The site on this HTH marR-type domain-containing protein posed a problem of mixed chemistry. Its helices carried methionines, leucines and phenylalanines among charged side chains, and a neighboring loop exposed both nonpolar residues and polar backbone. A binder had to cover the greasy surface without stranding the polar groups.

Target sequence: MDEKNLTKLSEDFFLLMMLLHKKIIKLEDFMKNTVVPPSHVKVVFYLAQNGPSSVSSIARDLCISKPNMTPIIDKLLECGYVNRYEDPKDRRVIRIEITEKAHEVFKIKKDLMKSFLKEKLSVLPDEDLISLSGAISEFKRVMSKIN

Starting minibinder, 94 residues: MSEFFRALFDRLMAQTLWIIFSDLPGPEGDEGAYRYSEADIAEMAREFMISDEELRRLAEADDISEGFYEAAREFFSERSEETIEAARRIRAAQ

In silico complex, binder last:
Amino acid sequence: MDEKNLTKLSEDFFLLMMLLHKKIIKLEDFMKNTVVPPSHVKVVFYLAQNGPSSVSSIARDLCISKPNMTPIIDKLLECGYVNRYEDPKDRRVIRIEITEKAHEVFKIKKDLMKSFLKEKLSVLPDEDLISLSGAISEFKRVMSKIN
Amino acid sequence: MSEFFRALFDRLMAQTLWIIFSDLPGPEGDEGAYRYSEADIAEMAREFMISDEELRRLAEADDISEGFYEAAREFFSERSEETIEAARRIRAAQ
Repeated sequence: MDEKNLTKLSEDFFLLMMLLHKKIIKLEDFMKNTVVPPSHVKVVFYLAQNGPSSVSSIARDLCISKPNMTPIIDKLLECGYVNRYEDPKDRRVIRIEITEKAHEVFKIKKDLMKSFLKEKLSVLPDEDLISLSGAISEFKRVMSKIN
Repeated sequence: MSEFFRALFDRLMAQTLWIIFSDLPGPEGDEGAYRYSEADIAEMAREFMISDEELRRLAEADDISEGFYEAAREFFSERSEETIEAARRIRAAQ
């Protein structure tokens, strides 16, 4: 496999990701009600991935100014998606964590995504489902070799 | 990962997360719900989109093939426009 073939593989990988994005994440399935801005979603998702974090760490890692952090955190507190508390070792450090309500929303969204995928796959004949399952298994096996 | 792939991937992921999780329920009725301003829409465009000029510059720096560039640009542009238009429709309904 030469550099030209590796370049082609990389490009095909990216196009596959874009195709899956459009096939699975359809706007009409999700965008039905009043919504919050991206900055609020980013903070909740950051905390879900990183666990309890200081306000300064969130601001730094997401590139959000300190003045903009306050209204975001206040809104998320108001909605019940985060808790705010003082760091036990340094009372001047404020830490933010997601709540059980936020965890339940993530679970609901995960289940919704599984349901949409199952529905979309159900239109495929068994032959294609078997072929797809085999391709995914081989993909996972090969990718596990990458450190 | 090339800067071209990173620029598109990061923005596509930001859009995806917003689309999936943007309908978080508020604690109160309409008074607790977030209302979009024109400034919010502009901020979303800056976060979700990249200019054709900058995207071409990254593609040339990373030696991205012309066929792949055009396909990737078309997918990304269409999706980004759909996403911003969806936000505008939500604002108009508020």

All structures and shifts in binding were computed, and none was checked by measurement. Each step altered the working design, meaning the best one so far.

In step 1, the S22->A change was predicted to spare affinity for the target. Like serine, alanine lay against target V35 and formed a backbone hydrogen bond with target V36. That bond needs no side chain, which probably made the hydroxyl dispensable. The working design kept S22.

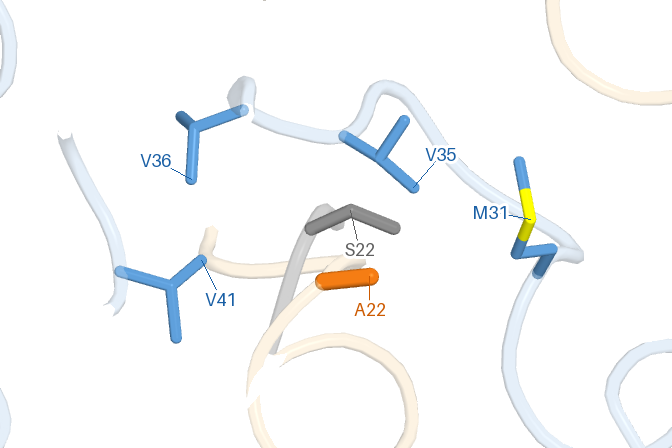
Binder S22->A, with the old side chain in gray, the new one in orange, and target M31, V35, V36 and V41 in blue. The close-ups each come from a single predicted structure, whose polar contacts are dashed; the description keeps to bonds found in a majority of the models.

In step 2, F68->H seemed to hurt predicted binding severely. In binder helix 4, F68 had rested on target E11, F14 and L15. The variant could not be placed reliably and was discarded. Histidine was plausibly too polar for this largely hydrophobic patch.

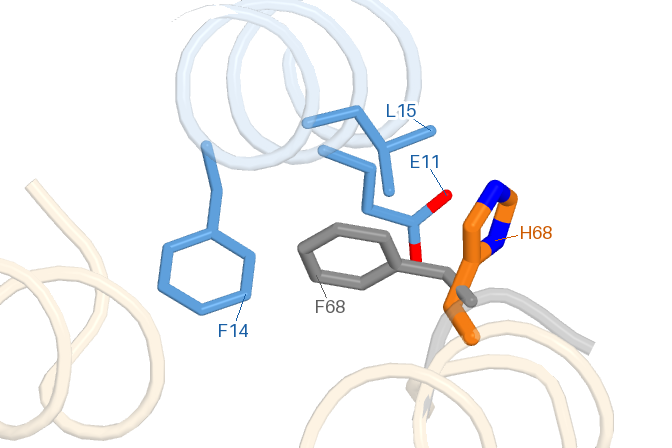
Binder F68->H with target E11, F14 and L15.

The computed outcome of step 3, S22->N/F68->K/A86->S, was a large loss of binding. No dependable complex emerged, and the set was dropped. Lysine put a charge where F68 had met target F14 and L15, and serine put a hydroxyl where A86 had met target M31. Either could have been costly, as could the larger asparagine beside the target loop.

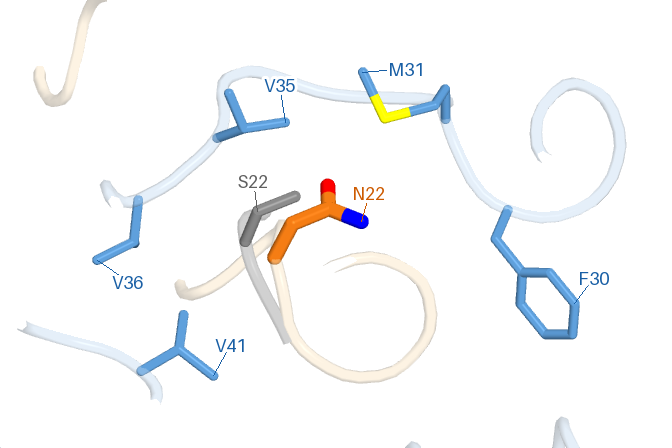
Binder S22->N with target F30, M31, V35, V36 and V41.

Step 4 suggested that A72->F might render the binder less potent than the working design. Alanine had only grazed target L15 and M18, whereas phenylalanine packed against M18. However, binder I20 lost its contacts with target I25, F30 and K109. The added bulk may have disturbed the fit elsewhere, and A72 was retained.

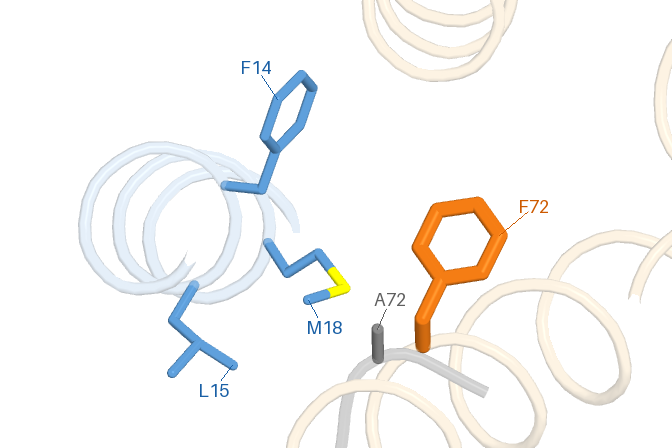
Binder A72->F with target F14, L15 and M18.

With S65->Y in step 5, engagement with the target was expected to be greatly impaired. Binder S65, in a loop, had hydrogen-bonded to target E11 through both backbone and side chain. The variant had no trustworthy placement and was rejected. Tyrosine was perhaps too large to reproduce that close polar fit.

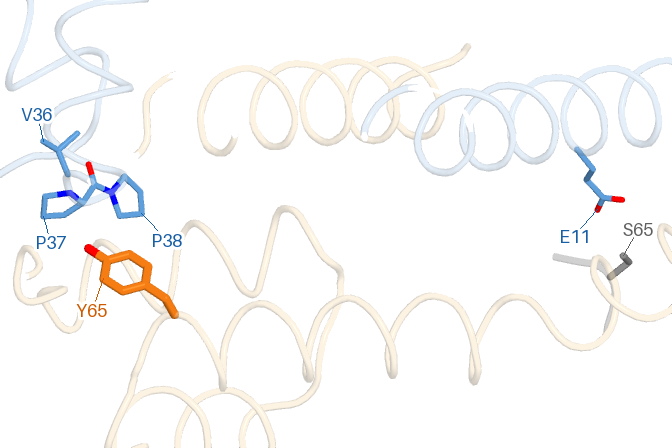
Binder S65->Y, laid onto the earlier design's pose, with target E11, V36, P37 and P38.

In step 6, the F75->V change compromised predicted affinity and was not kept. In helix 4, F75 had spanned target M18 and K22, but valine reached only M18. The salt bridge from binder E78 to target K22 also disappeared, suggesting that the shorter side chain supported this region less well.

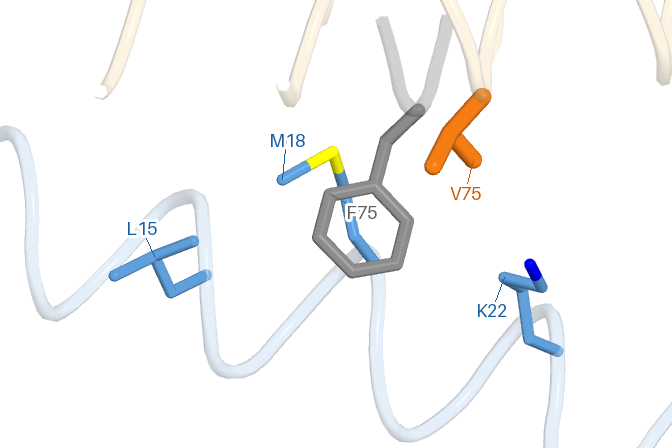
Binder F75->V with target L15, M18 and K22.

In step 7, G67->E seemed to help modelled binding, and it entered the working design. Neither residue at this helix 4 position held a steady target contact. Elsewhere, binder L24 gained packing with target V105, and binder E43 and E47 with target P38. Glutamate favors a helix more than glycine does and may have steadied the fold, but direct contacts did not explain the gain.

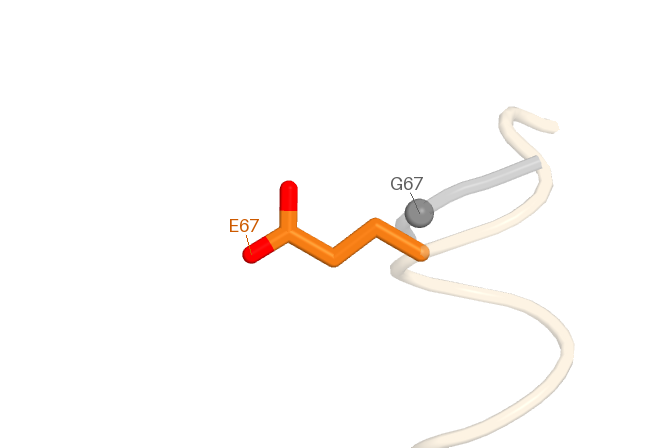
Binder G67->E, with no target residue near enough to be drawn.

The predicted outcome of step 8, M44->S/F76->V/R79->L, was a large loss of binding. In helix 2, serine gave up most of methionine's packing on target P38. In helix 4, R79 had hydrogen-bonded to target H21 and I25 and touched target L27, whereas leucine merely brushed H21. Position 76 had no stable target contact before or after. No single change could be blamed, and all were dropped.

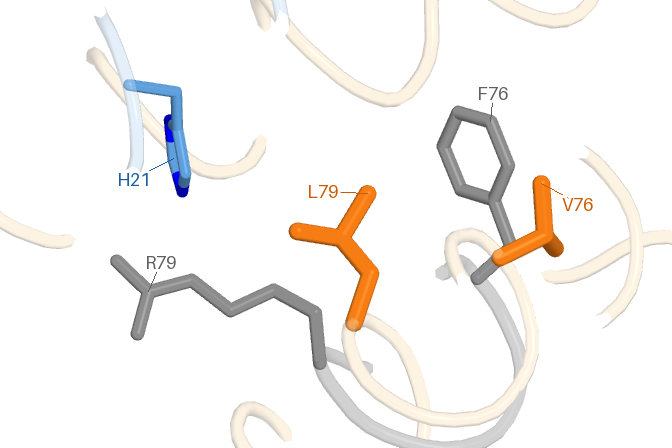
Binder R79->L and F76->V with target H21, the old binder laid onto the new pose.

Step 9 predicted that F68->L would leave the binder about as potent as the working design. Leucine kept the contacts with target E11 and L15 but lost F14, while binder L8 and L12 gained target M18. Set against the histidine result, this suggested that position 68 needed hydrophobicity more than a ring. The working design kept F68 at this step.

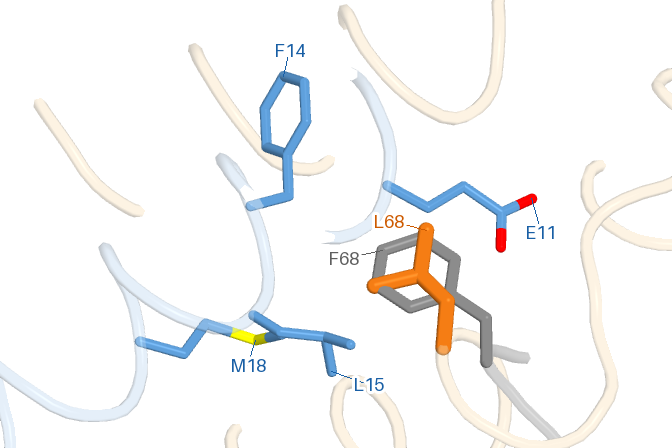
Binder F68->L with target E11, F14, L15 and M18.

When the binder took on E47->K in step 10, its computed engagement was impaired. In helix 2, E47 had packed against target P38 and formed a salt bridge with target K42. Lysine instead placed a positive charge near K42, probably turning attraction into repulsion. E47 stayed.

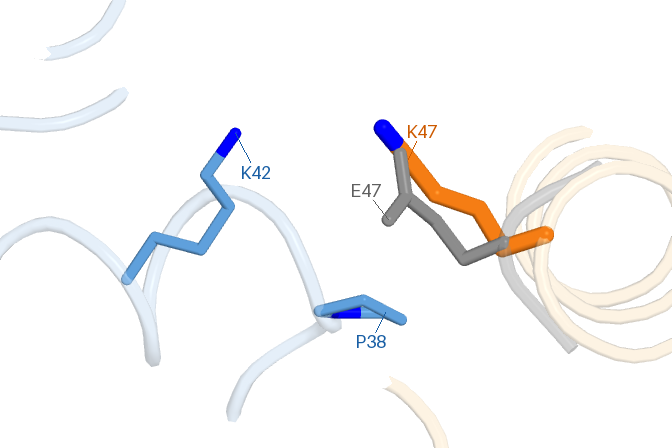
Binder E47->K with target P38 and K42.

In step 11, the W18->V/I64->K/A87->L changes severely compromised predicted affinity, gave no reliable complex and were rejected. In helix 1, W18 had contacted target M31, V35, P38 and V41 and hydrogen-bonded to the backbone of target V36. Binder I64 and A87 had scarcely reached target E11 and M31, respectively. Losing tryptophan was the likeliest cause, although this step did not isolate it.

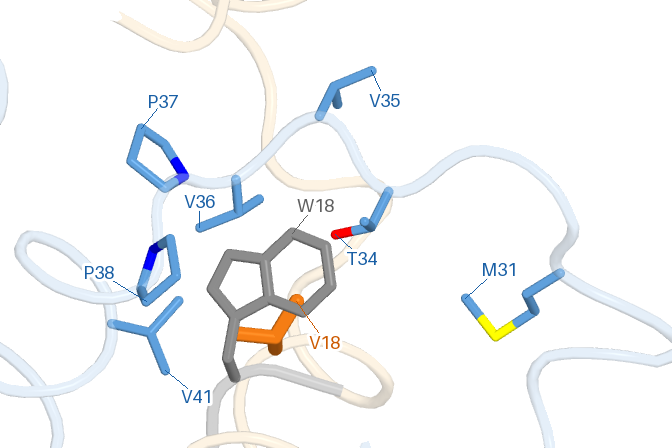
Binder W18->V with target M31, T34 through P38, and V41.

In step 12, E82->L seemed to hurt computed binding and was set aside. Leucine in helix 4 packed against target L27, which glutamate had only skimmed. Meanwhile, binder I19 lost target M31, and binder R79 lost part of its hold on target H21. The new nonpolar contact apparently did not repay those losses.

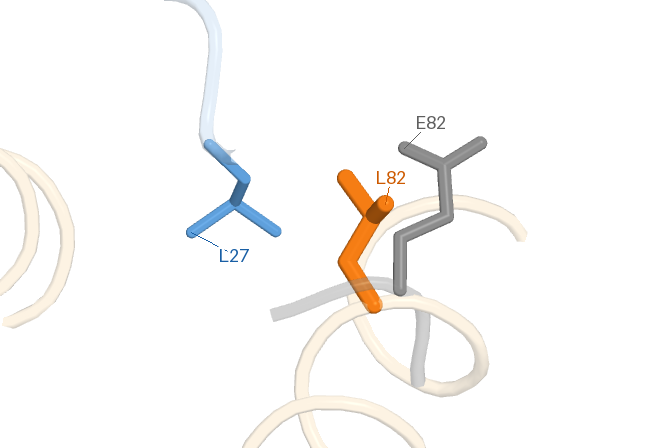
Binder E82->L with target L27.

The modelled outcome of step 13, M49->V/F68->L/R79->E, was a gain in binding, and all three changes were carried forward. Loop position 49 still had no steady target contact, and L68 again covered target E11 and L15. E79 exchanged arginine's contacts with target H21, I25 and L27 for packing against target K22, where a negative charge may have been favorable. Because F68->L alone had been neutral, the gain presumably involved the other changes or the combination.

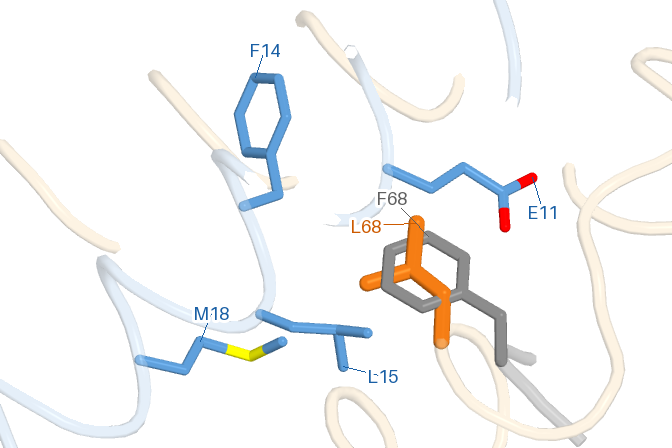
Binder F68->L beside target E11, F14, L15 and M18.

Step 14 predicted that A86->F would render the binder more potent, and the change was adopted. In the working design, this helix 4 alanine had touched only target L27, whereas phenylalanine covered both L27 and M31. The ring probably buried more of that nonpolar surface, although binder I20 lost contacts with target I25 and K109.

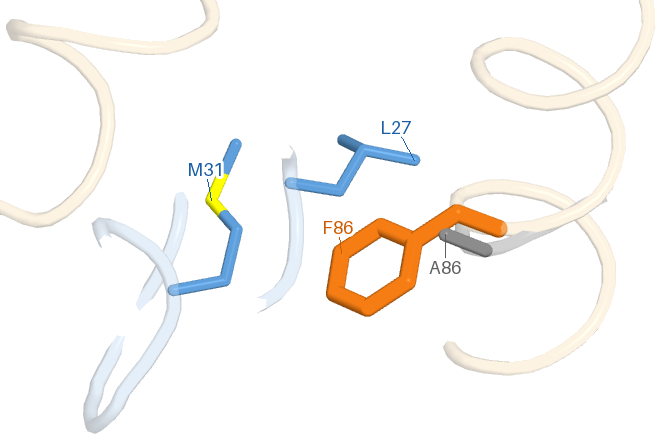
Binder A86->F with target L27 and M31.

With W18->F in step 15, engagement was expected to be greatly impaired, so W18 remained. Phenylalanine still met target M31, V35 and P38, but lost P37 and the hydrogen bond to the V36 backbone. Its smaller ring lacks the indole NH, suggesting that tryptophan's size, its hydrogen bond or both mattered here.

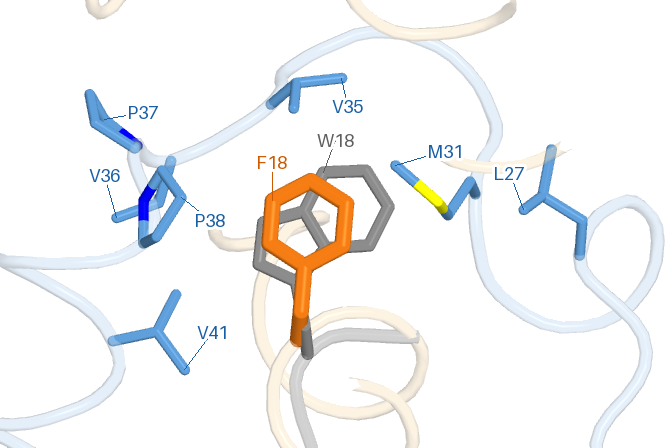
Binder W18->F with target L27, M31, V35 through P38, and V41.

The best design overall carried M49->V/G67->E/F68->L/R79->E/A86->F. It was predicted to bind far better than the start, through a confidently modelled interface.

Final sequence: MSEFFRALFDRLMAQTLWIIFSDLPGPEGDEGAYRYSEADIAEMAREFVISDEELRRLAEADDISEELYEAAREFFSEESEETIEFARRIRAAQ

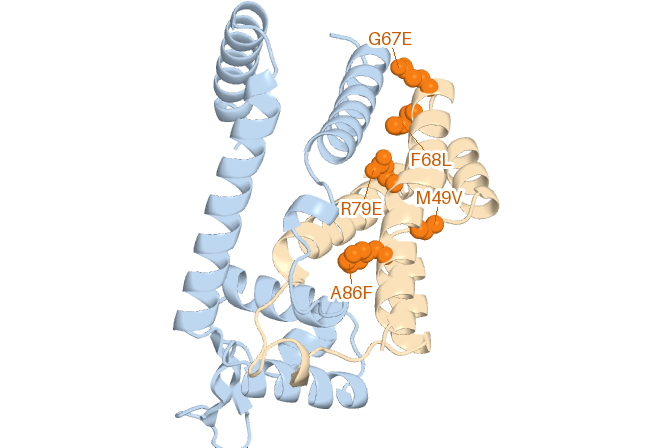
The whole final complex, with the target in pale blue, the binder in pale orange and side chains that differ from the start as orange spheres.

The predictions favored a broad nonpolar face with a few well-placed polar groups. In binder helix 1, F5, L8, F9 and L12 covered target F14, M17 and M18, while binder I19 and I20 met the surface around target F30. Position 18 called for tryptophan, which joined binder S22 and Y36 in hydrogen-bonding to the backbone of target V36. Helix 4 did best with leucine or phenylalanine at 68 against target L15, and with phenylalanine at 75 against target M18 and at 86 against target L27 and M31.

Among polar residues, the predictions favored serine at binder position 65 beside target E11, glutamate at 47 opposite target K42, and glutamate over glycine at 67. Glutamate at 79, near target K22, was supported only in combination. They disfavored polar residues at 68, a positive charge at 47, smaller side chains at 18 or 75, bulky rings at 65 or 72, and leucine at 82.